How does a binder grip a surface where grease and negative charge lie side by side? The target is a plasmid stabilization protein from Coriobacteriales, possibly just one domain of it. Its site mixes leucines and valines, which favor burial, with glutamates, which are costly to remove from water unless given a polar partner. These lie across helices, a strand and loops.

Target sequence: MAYAVELTEYAESFLLDNVTSERVLERIERSVEMLAEYPEAGPSYNPDYAAARPPFPCRYLPLSDTPFTLYYLTDDEAQLVTVFDIEWTAGDPRARFTFV

Starting nanobody: QVQLVESGGGLVQPGGSLRLSCAASGFTSVRLFIGWYRQAPGKQRELVARFILKTIKRYADSVKGRFTISGDNAKNTVYLQMNSLKPEDTAVYYCNALVRNFGGNPELYDYWGQGTQVTVSS

Here is the predicted structure of the unmutated complex.
């Protein structure tokens, strides 16, 4: 019933390099579990945002009380959520989606 | 003093199945990754499957649909169910855990088991 959730190698690396607080890690875990149940919980990313255009249509989920935003895709046929990027919410938009 | 102990390896015919176990002990910190890597003779160690956090799974493309990672948190044990085995799956399989110690100066710690041999041969 719940979707499977995976991270790309880039998103895994961001997690390892940047998430050094246990509280923040637990918040990310709960958010990932929530996305498994509610894959459309995050709003659609504006495809016309010129400063940081995603390579494909995607959704995002800012994690309140943390400095991070998850960027993800859904695939209803595979019942899969793919978190392909994690970024600082207040960071430079041009740093987004650098995995391409 | 984290210890990871693999078991379940062996010799099996092509098309056969094996189930590997990794018993983990001594964790006092939050586990970020736990899973399986393999190394064939003359090749680099490669990811097979791992948990990221508690629920996220990642598989190498070469094993998707054939291998399944699972876990039993009560037993601190991670399993790798290997079905439809091929000669190319022959390797030493290692359990690996990556742990962040959330203290004053958080650091990453990388732990490896001793490995268990899987041989797929007719």
């Amino acid at each position: 019933m719940a979707y499977a959730v995976e991270l790309t190698e880039y998103a895994e690396s961001f997690l390892l390099d940047n998430v050094t607080s246990e509280r923040v890690l637990e918040r990310i875990e709960r958010s990932v579990e929530m996305l498994a149940e509610y894959p459309e919980a995050g709003p659609s990313y504006n495809p016309d945002y010129a400063a940081a255009r995603p390579p494909f249509p995607c959704r995002y989920l800012p994690l309140s009380d943390t400095p991070f935003t998850l960027y993800y895709l859904t695939d209803d046929e595979a019942q899969l959520v793919t978190v392909f990027d994690i970024e600082w919410t207040a960071g430079d938009p041009r740093a987004r989606f650098t995995f391409v | 003093q984290v210890q990871l102990v693999e078991s379940g390896g062996g010799l099996v015919q092509p098309g056969g199945s094996l189930r590997l176990s990794c018993a983990a002990s001594g964790f006092t910190s939050v586990r970020l990754f736990i899973g399986w890597y393999r190394q064939a003779p003359g090749k680099q160690r490669e990811l097979v499957a791992r948990f990221i956090l508690k629920t996220i799974k990642r598989y190498a493309d070469s094993v998707k649909g054939r291998f399944t990672i699972s876990g039993d948190n009560a037993k601190n044990t991670v399993y790798l169910q290997m079905n439809s085995l091929k000669p190319e799956d022959t390797a030493v399989y290692y359990c690996n855990a990556l742990v962040r110690n959330f203290g004053g100066n958080p650091e990453l710690y990388d732990y490896w088991g001793q490995g268990t041999q899987v041989t797929v041969s007719s």

All structures and binding changes here are a computational model's predictions, not experimental observations. Residues are numbered sequentially along each chain rather than by an antibody scheme. At the outset, the nanobody's CDR1 loop lies over the target's L16 and L25, CDR2 reaches from the helical glutamates to the strand at V5 to L7, and CDR3 meets the loop around T20. Each candidate makes one or two swaps in the best design so far and is compared with it.

What happens with T55V+F102L, in CDR2 and CDR3? The candidate scores below the starting design and is set aside. Originally, T55 only grazes the target's V32 and E33, while F102 rests against target T20, S21, E22 and L25. The swaps remove a hydroxyl and an aromatic ring, but the model cannot place the variant reliably, so its contacts are unknown and neither swap can be singled out.

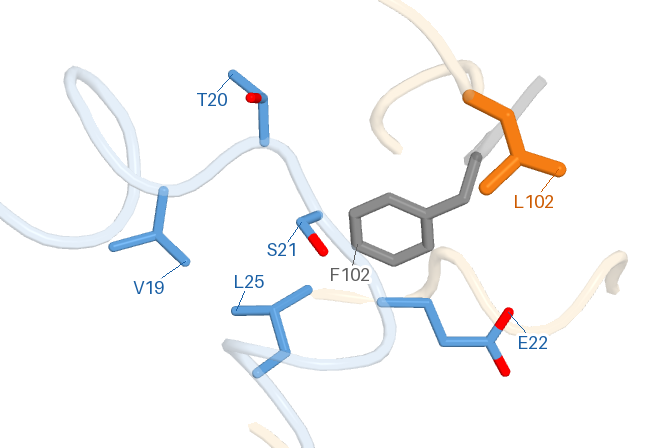
F102L is shown near target V19, T20, S21, E22 and L25, with the old side chain gray, the new one orange and target residues blue. Only one of the repeated predictions is pictured each time, with dashes for its possible hydrogen bonds; only those that persist from model to model count as bonds in the text.

How does I52T in CDR2 fare? It is predicted to improve binding and is carried forward. Isoleucine offers the target's E12 only nonpolar contact, whereas threonine stays against it and adds a hydrogen bond. A partly covered carboxylate probably benefits from having a hydroxyl beside it.

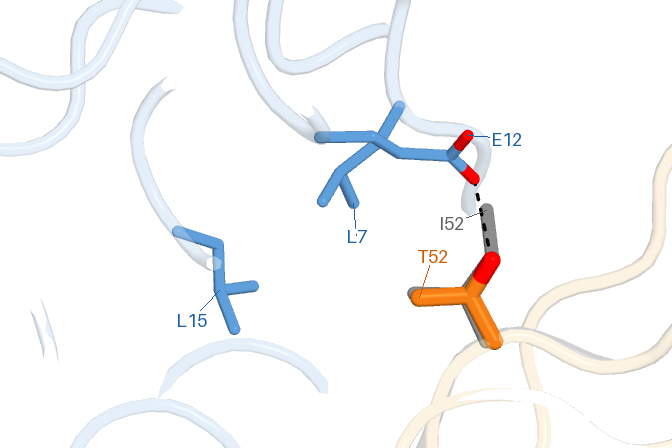
I52T is shown with target L7, E12 and L15.

What about I56E+F102W, in CDR2 and CDR3? The pair underperforms badly in silico and is dropped. Before the swaps, I56 lies against the target's V5, E6, L7 and V32, and F102 covers the target's T20 to E22 and L25. No dependable bound arrangement emerges afterward. A new negative charge near an acidic surface could be responsible, as could the larger ring, or both.

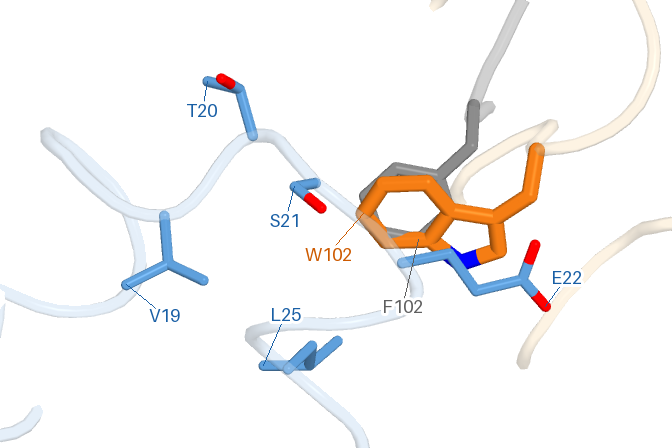
F102W is shown with target V19, T20, S21, E22 and L25, with the variant laid onto the earlier design's pose.

What does an added hydroxyl do in the CDR1 swap F33Y? It is predicted to diminish binding, so phenylalanine stays. F33 touches both E12 and L16 of the target, but tyrosine keeps only L16. Nearby, the binder's V30 and L32 lose contacts, while its R31 gains salt bridges to target E26 and E29. The hydroxyl seems to shift CDR1, and the new charge pairs apparently do not repay the lost fit.

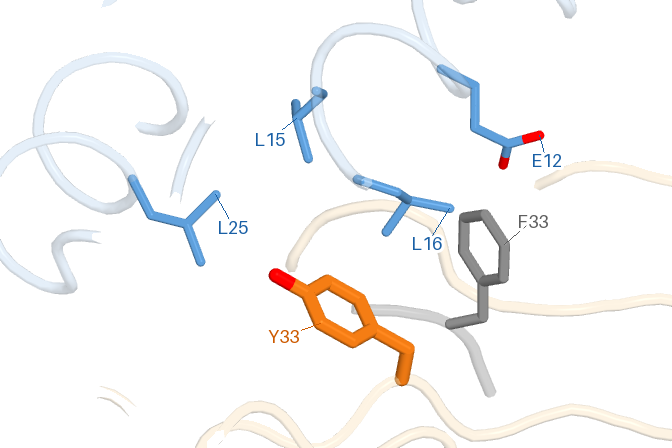
F33Y is shown with target E12, L15, L16 and L25.

What follows from shortening a CDR2 side chain with I56A? This candidate outperforms the best design so far in silico and replaces it. Alanine keeps the target's V5 and E6 but gives up L7 and V32, and the binder's K54 loses a backbone hydrogen bond to target E29. In exchange, the binder's T55 settles against target V5 and V32, and its K57 forms a backbone-to-backbone hydrogen bond with V5. The smaller residue probably lets CDR2 approach the target strand closely enough to pair with it.

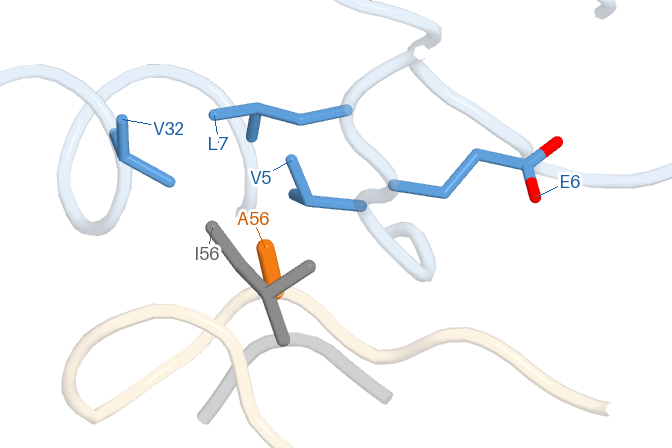
I56A is shown with target V5, E6, L7 and V32.

How does K54R, an exchange of positive residues in CDR2, compare? It is predicted to be neutral and is not kept. Lysine leans against the target's E29, and arginine preserves that contact while forming salt bridges with target E26, E29 and E33. The contacts do not explain the tie, though salt bridges exposed to water often contribute little.

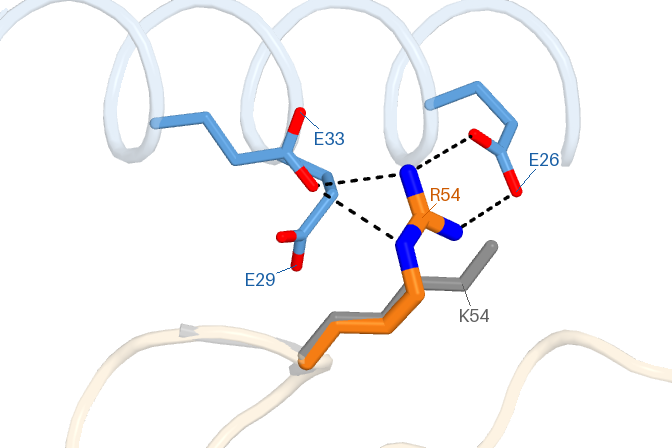
K54R is shown with target E26, E29 and E33.

What comes of T52N+R100L, in CDR2 and CDR3? The combination is predicted to be strongly deleterious and is discarded. T52 had been hydrogen bonding to the target's E12, and R100 to the backbone of target L16 and V19 while touching T20. Asparagine changes the reach of the first donor, and leucine's side chain cannot donate at all. With the variant's placement uncertain, the loss cannot be divided between them.

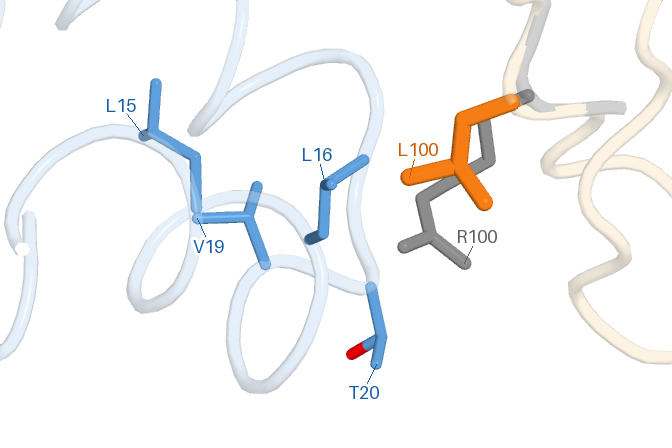
R100L is shown with target L15, L16, V19 and T20.

Where does L32M+L108F, in CDR1 and CDR3, land? It scores above the best design so far, and both swaps are carried forward. Methionine retains leucine's contacts with target L16 and L25 and also reaches L15, while F108 meets target L16 just as L108 did. In CDR2, the backbones of K54 and T55 and the T55 hydroxyl gain hydrogen bonds to target E29, although V30 and T55 of the binder shed some nonpolar contact. A flexible chain and a broad ring may fit the leucine patch more fully, but the credit belongs to the pair.

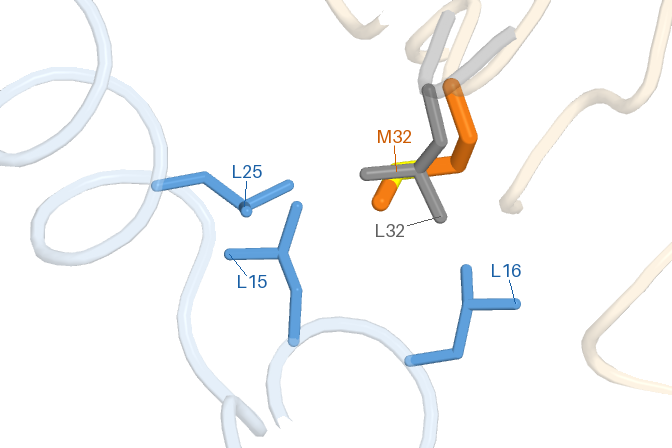
L32M is shown with target L15, L16 and L25.

And M32K+R100Q, in CDR1 and CDR3? This candidate scores far below the best design so far and is dropped. Where methionine lay among the target's L15, L16 and L25, lysine finds no lasting partner. Glutamine merely brushes target L16 and V19, without arginine's hydrogen bond to the V19 backbone. The binder's T52 also loses its bond to target E12. A charge facing leucines and a shortened donor are both plausible causes.

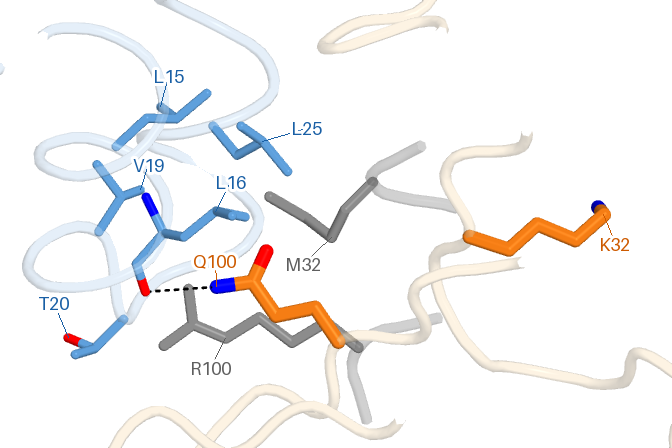
M32K+R100Q is shown with target L15, L16, V19, T20 and L25.

What is the effect of R58G in CDR2? It is predicted to impair binding severely, so arginine stays. R58 lies along the target's E9 and forms salt bridges with E9 and E12, whereas glycine makes only faint contact with target L7. The binder's T55 also loses its backbone bond to target E29. This positive charge appears to be an anchor, though glycine's flexibility may add to the cost.

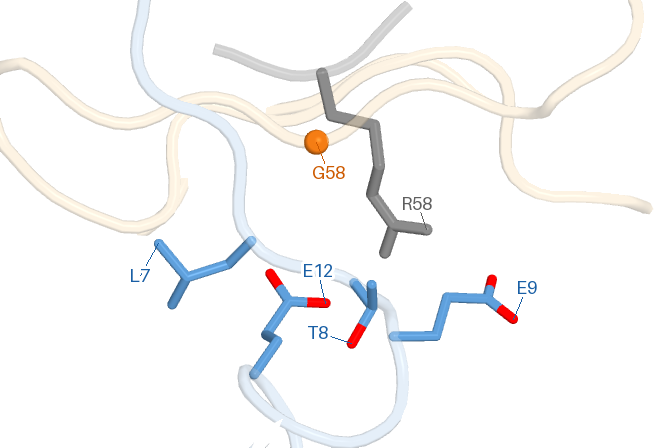
R58G is shown with target L7, T8, E9 and E12.

How do the neighboring CDR2 swaps K54R+T55V perform together? They underperform in silico and are not adopted. Arginine forms a salt bridge with the target's E29 in place of lysine's backbone hydrogen bond and side-chain contact. Valine touches target V5, V32 and E33, but threonine's backbone and hydroxyl bonds to E29 are gone. Since K54R was neutral in an earlier design, suspicion falls on T55V.

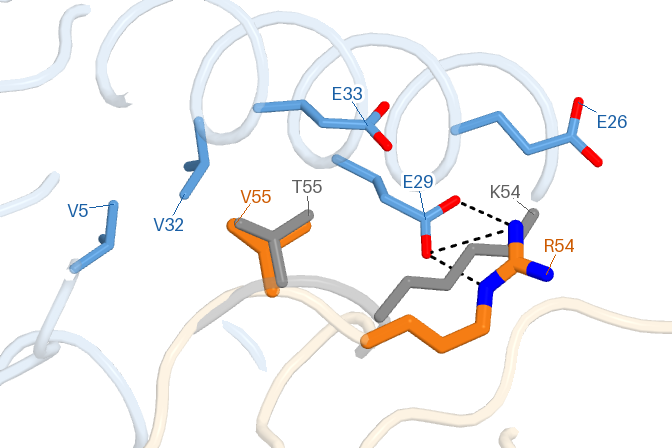
K54R+T55V is shown with target V5, E26, E29, V32 and E33.

What does a large aromatic residue do in CDR3, with R100W? It is predicted to diminish binding sharply and is rejected. Tryptophan trades arginine's hydrogen bond to the target's V19 backbone for nonpolar contact with target L15, L16, V19 and L25. Meanwhile the binder's M32 comes away from L16 and L25, and its R31 pairs with target E26 and E29. The ring may compete with CDR1 for the leucine patch while failing to replace a bond that holds the loops in position.

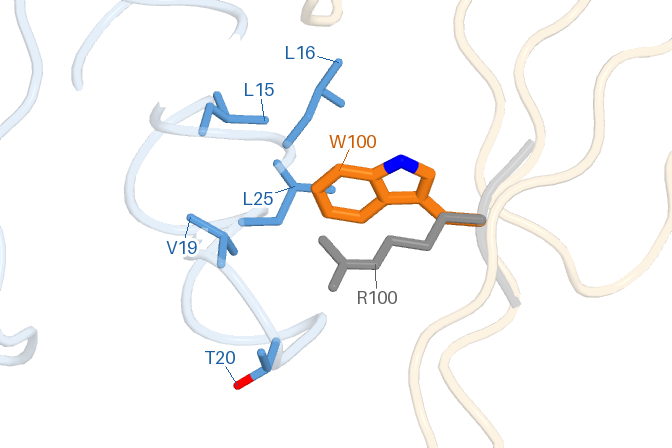
R100W is shown with target L15, L16, V19, T20 and L25.

What if A56I returns isoleucine to CDR2 in the current design? The candidate scores far below the best design so far, and alanine remains. Isoleucine adds target L7 and V32 to alanine's contacts with V5 and E6. However, the binder's T55 loses its hydrogen bonds to target E29 and its contact with V32. As the earlier swap at this position suggests, bulk here probably keeps neighboring residues from seating well.

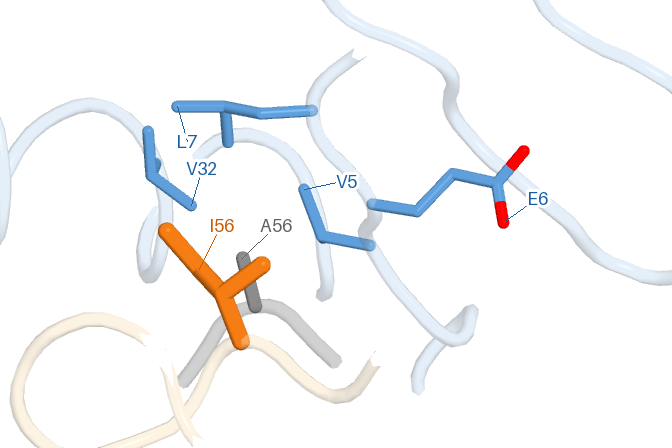
A56I is shown with target V5, E6, L7 and V32.

How does K54R behave alone, now that M32 and F108 are present? It scores about level with the best design so far, so lysine stays. Arginine again bridges to target E26, E29 and E33 and rests on E29, but lysine's backbone hydrogen bond to E29 disappears, perhaps offsetting the gain. This tie points more firmly to T55V as the costly half of K54R+T55V.

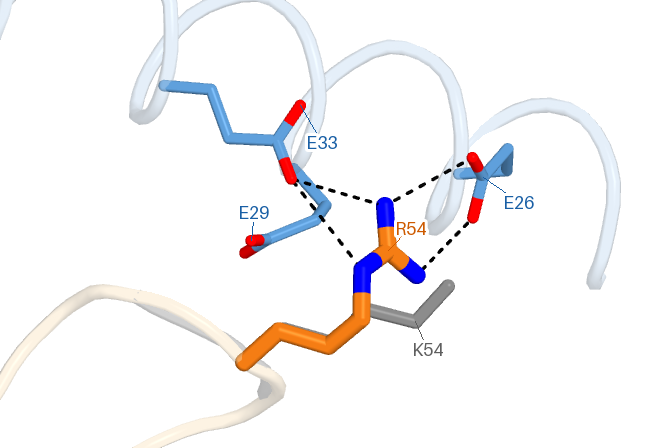
K54R is shown in the updated design with target E26, E29 and E33.

What about a small branched residue in CDR3, with R100V? It is predicted to be highly deleterious and is not kept. The hydrogen bond to the target's V19 backbone vanishes, and valine makes no persistent contact. As with tryptophan, the binder's M32 leaves target L16 and L25, and its R31 finds glutamates. Because large and small replacements cause similar shifts, the missing arginine bond is a likelier common cause than crowding.

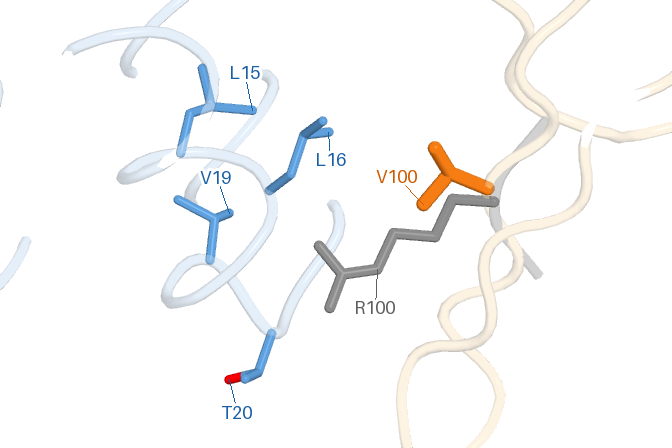
R100V is shown with target L15, L16, V19 and T20.

How does L53Y in CDR2 turn out? It underperforms by a wide margin in silico, and leucine is retained. L53 sits against the target's L15 and E29, while tyrosine loses L15 and only skims E29. The binder's M32 also parts from target L16 and L25. The ring probably fits this space poorly and displaces its neighbors, a cost that a new backbone bond from the binder's K57 to target L7 does not appear to cover.

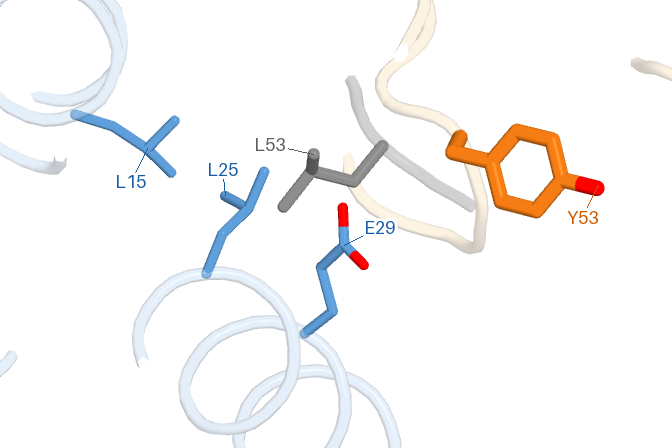
L53Y is shown with target L15, L25 and E29.

What does K57P do in CDR2? It is predicted to impair binding greatly and is discarded. K57 engages the target's V5 backbone to backbone, but proline holds no consistent contact, and the binder's K54 and T55 lose their backbone bonds to target E29. Proline lacks an amide hydrogen and restricts the chain's shape, either of which could disrupt pairing with the strand.

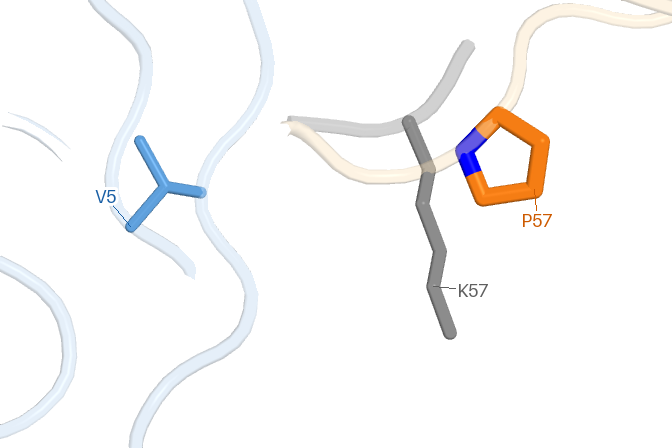
K57P is shown with target V5.

The best design overall carries L32M+I52T+I56A+L108F. It scores far above the starting nanobody, and the model is confident of its interface.

Final nanobody: QVQLVESGGGLVQPGGSLRLSCAASGFTSVRMFIGWYRQAPGKQRELVARFTLKTAKRYADSVKGRFTISGDNAKNTVYLQMNSLKPEDTAVYYCNALVRNFGGNPEFYDYWGQGTQVTVSS

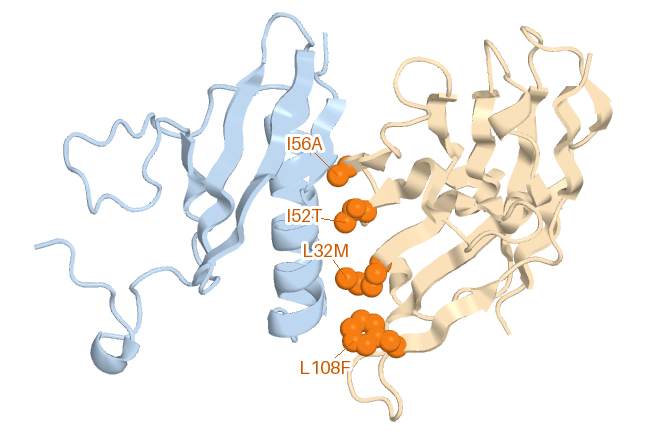
The whole final complex is shown with the target pale blue, the binder pale orange and the side chains that differ from the start as orange spheres.

For the target's patch of L15, L16 and L25, the predictions favor well-fitted nonpolar side chains: the binder's M32, F33, L53 and F108, with the first and last supported only as a pair. L98 and F102 extend the nonpolar contact, although neither is tested alone. The target's glutamates call for precisely placed polar partners, with R58 bridging E9 and E12, R50 and T52 also meeting E12, and T55 bonding to E29. Position 54 accepts lysine or arginine about equally.

The predictions also favor reaching the target's backbone, through R100 at V19 and through K57 at V5, with a small alanine at 56 leaving room for CDR2 to settle. They argue against tyrosine at 33 or 53, bulk at 56, proline at 57, giving up arginine at 58 or 100, and probably valine at 55. On this target, extra salt bridges or nonpolar contacts bring no predicted benefit when they come at the expense of those hydrogen bonds or the fit over the leucines.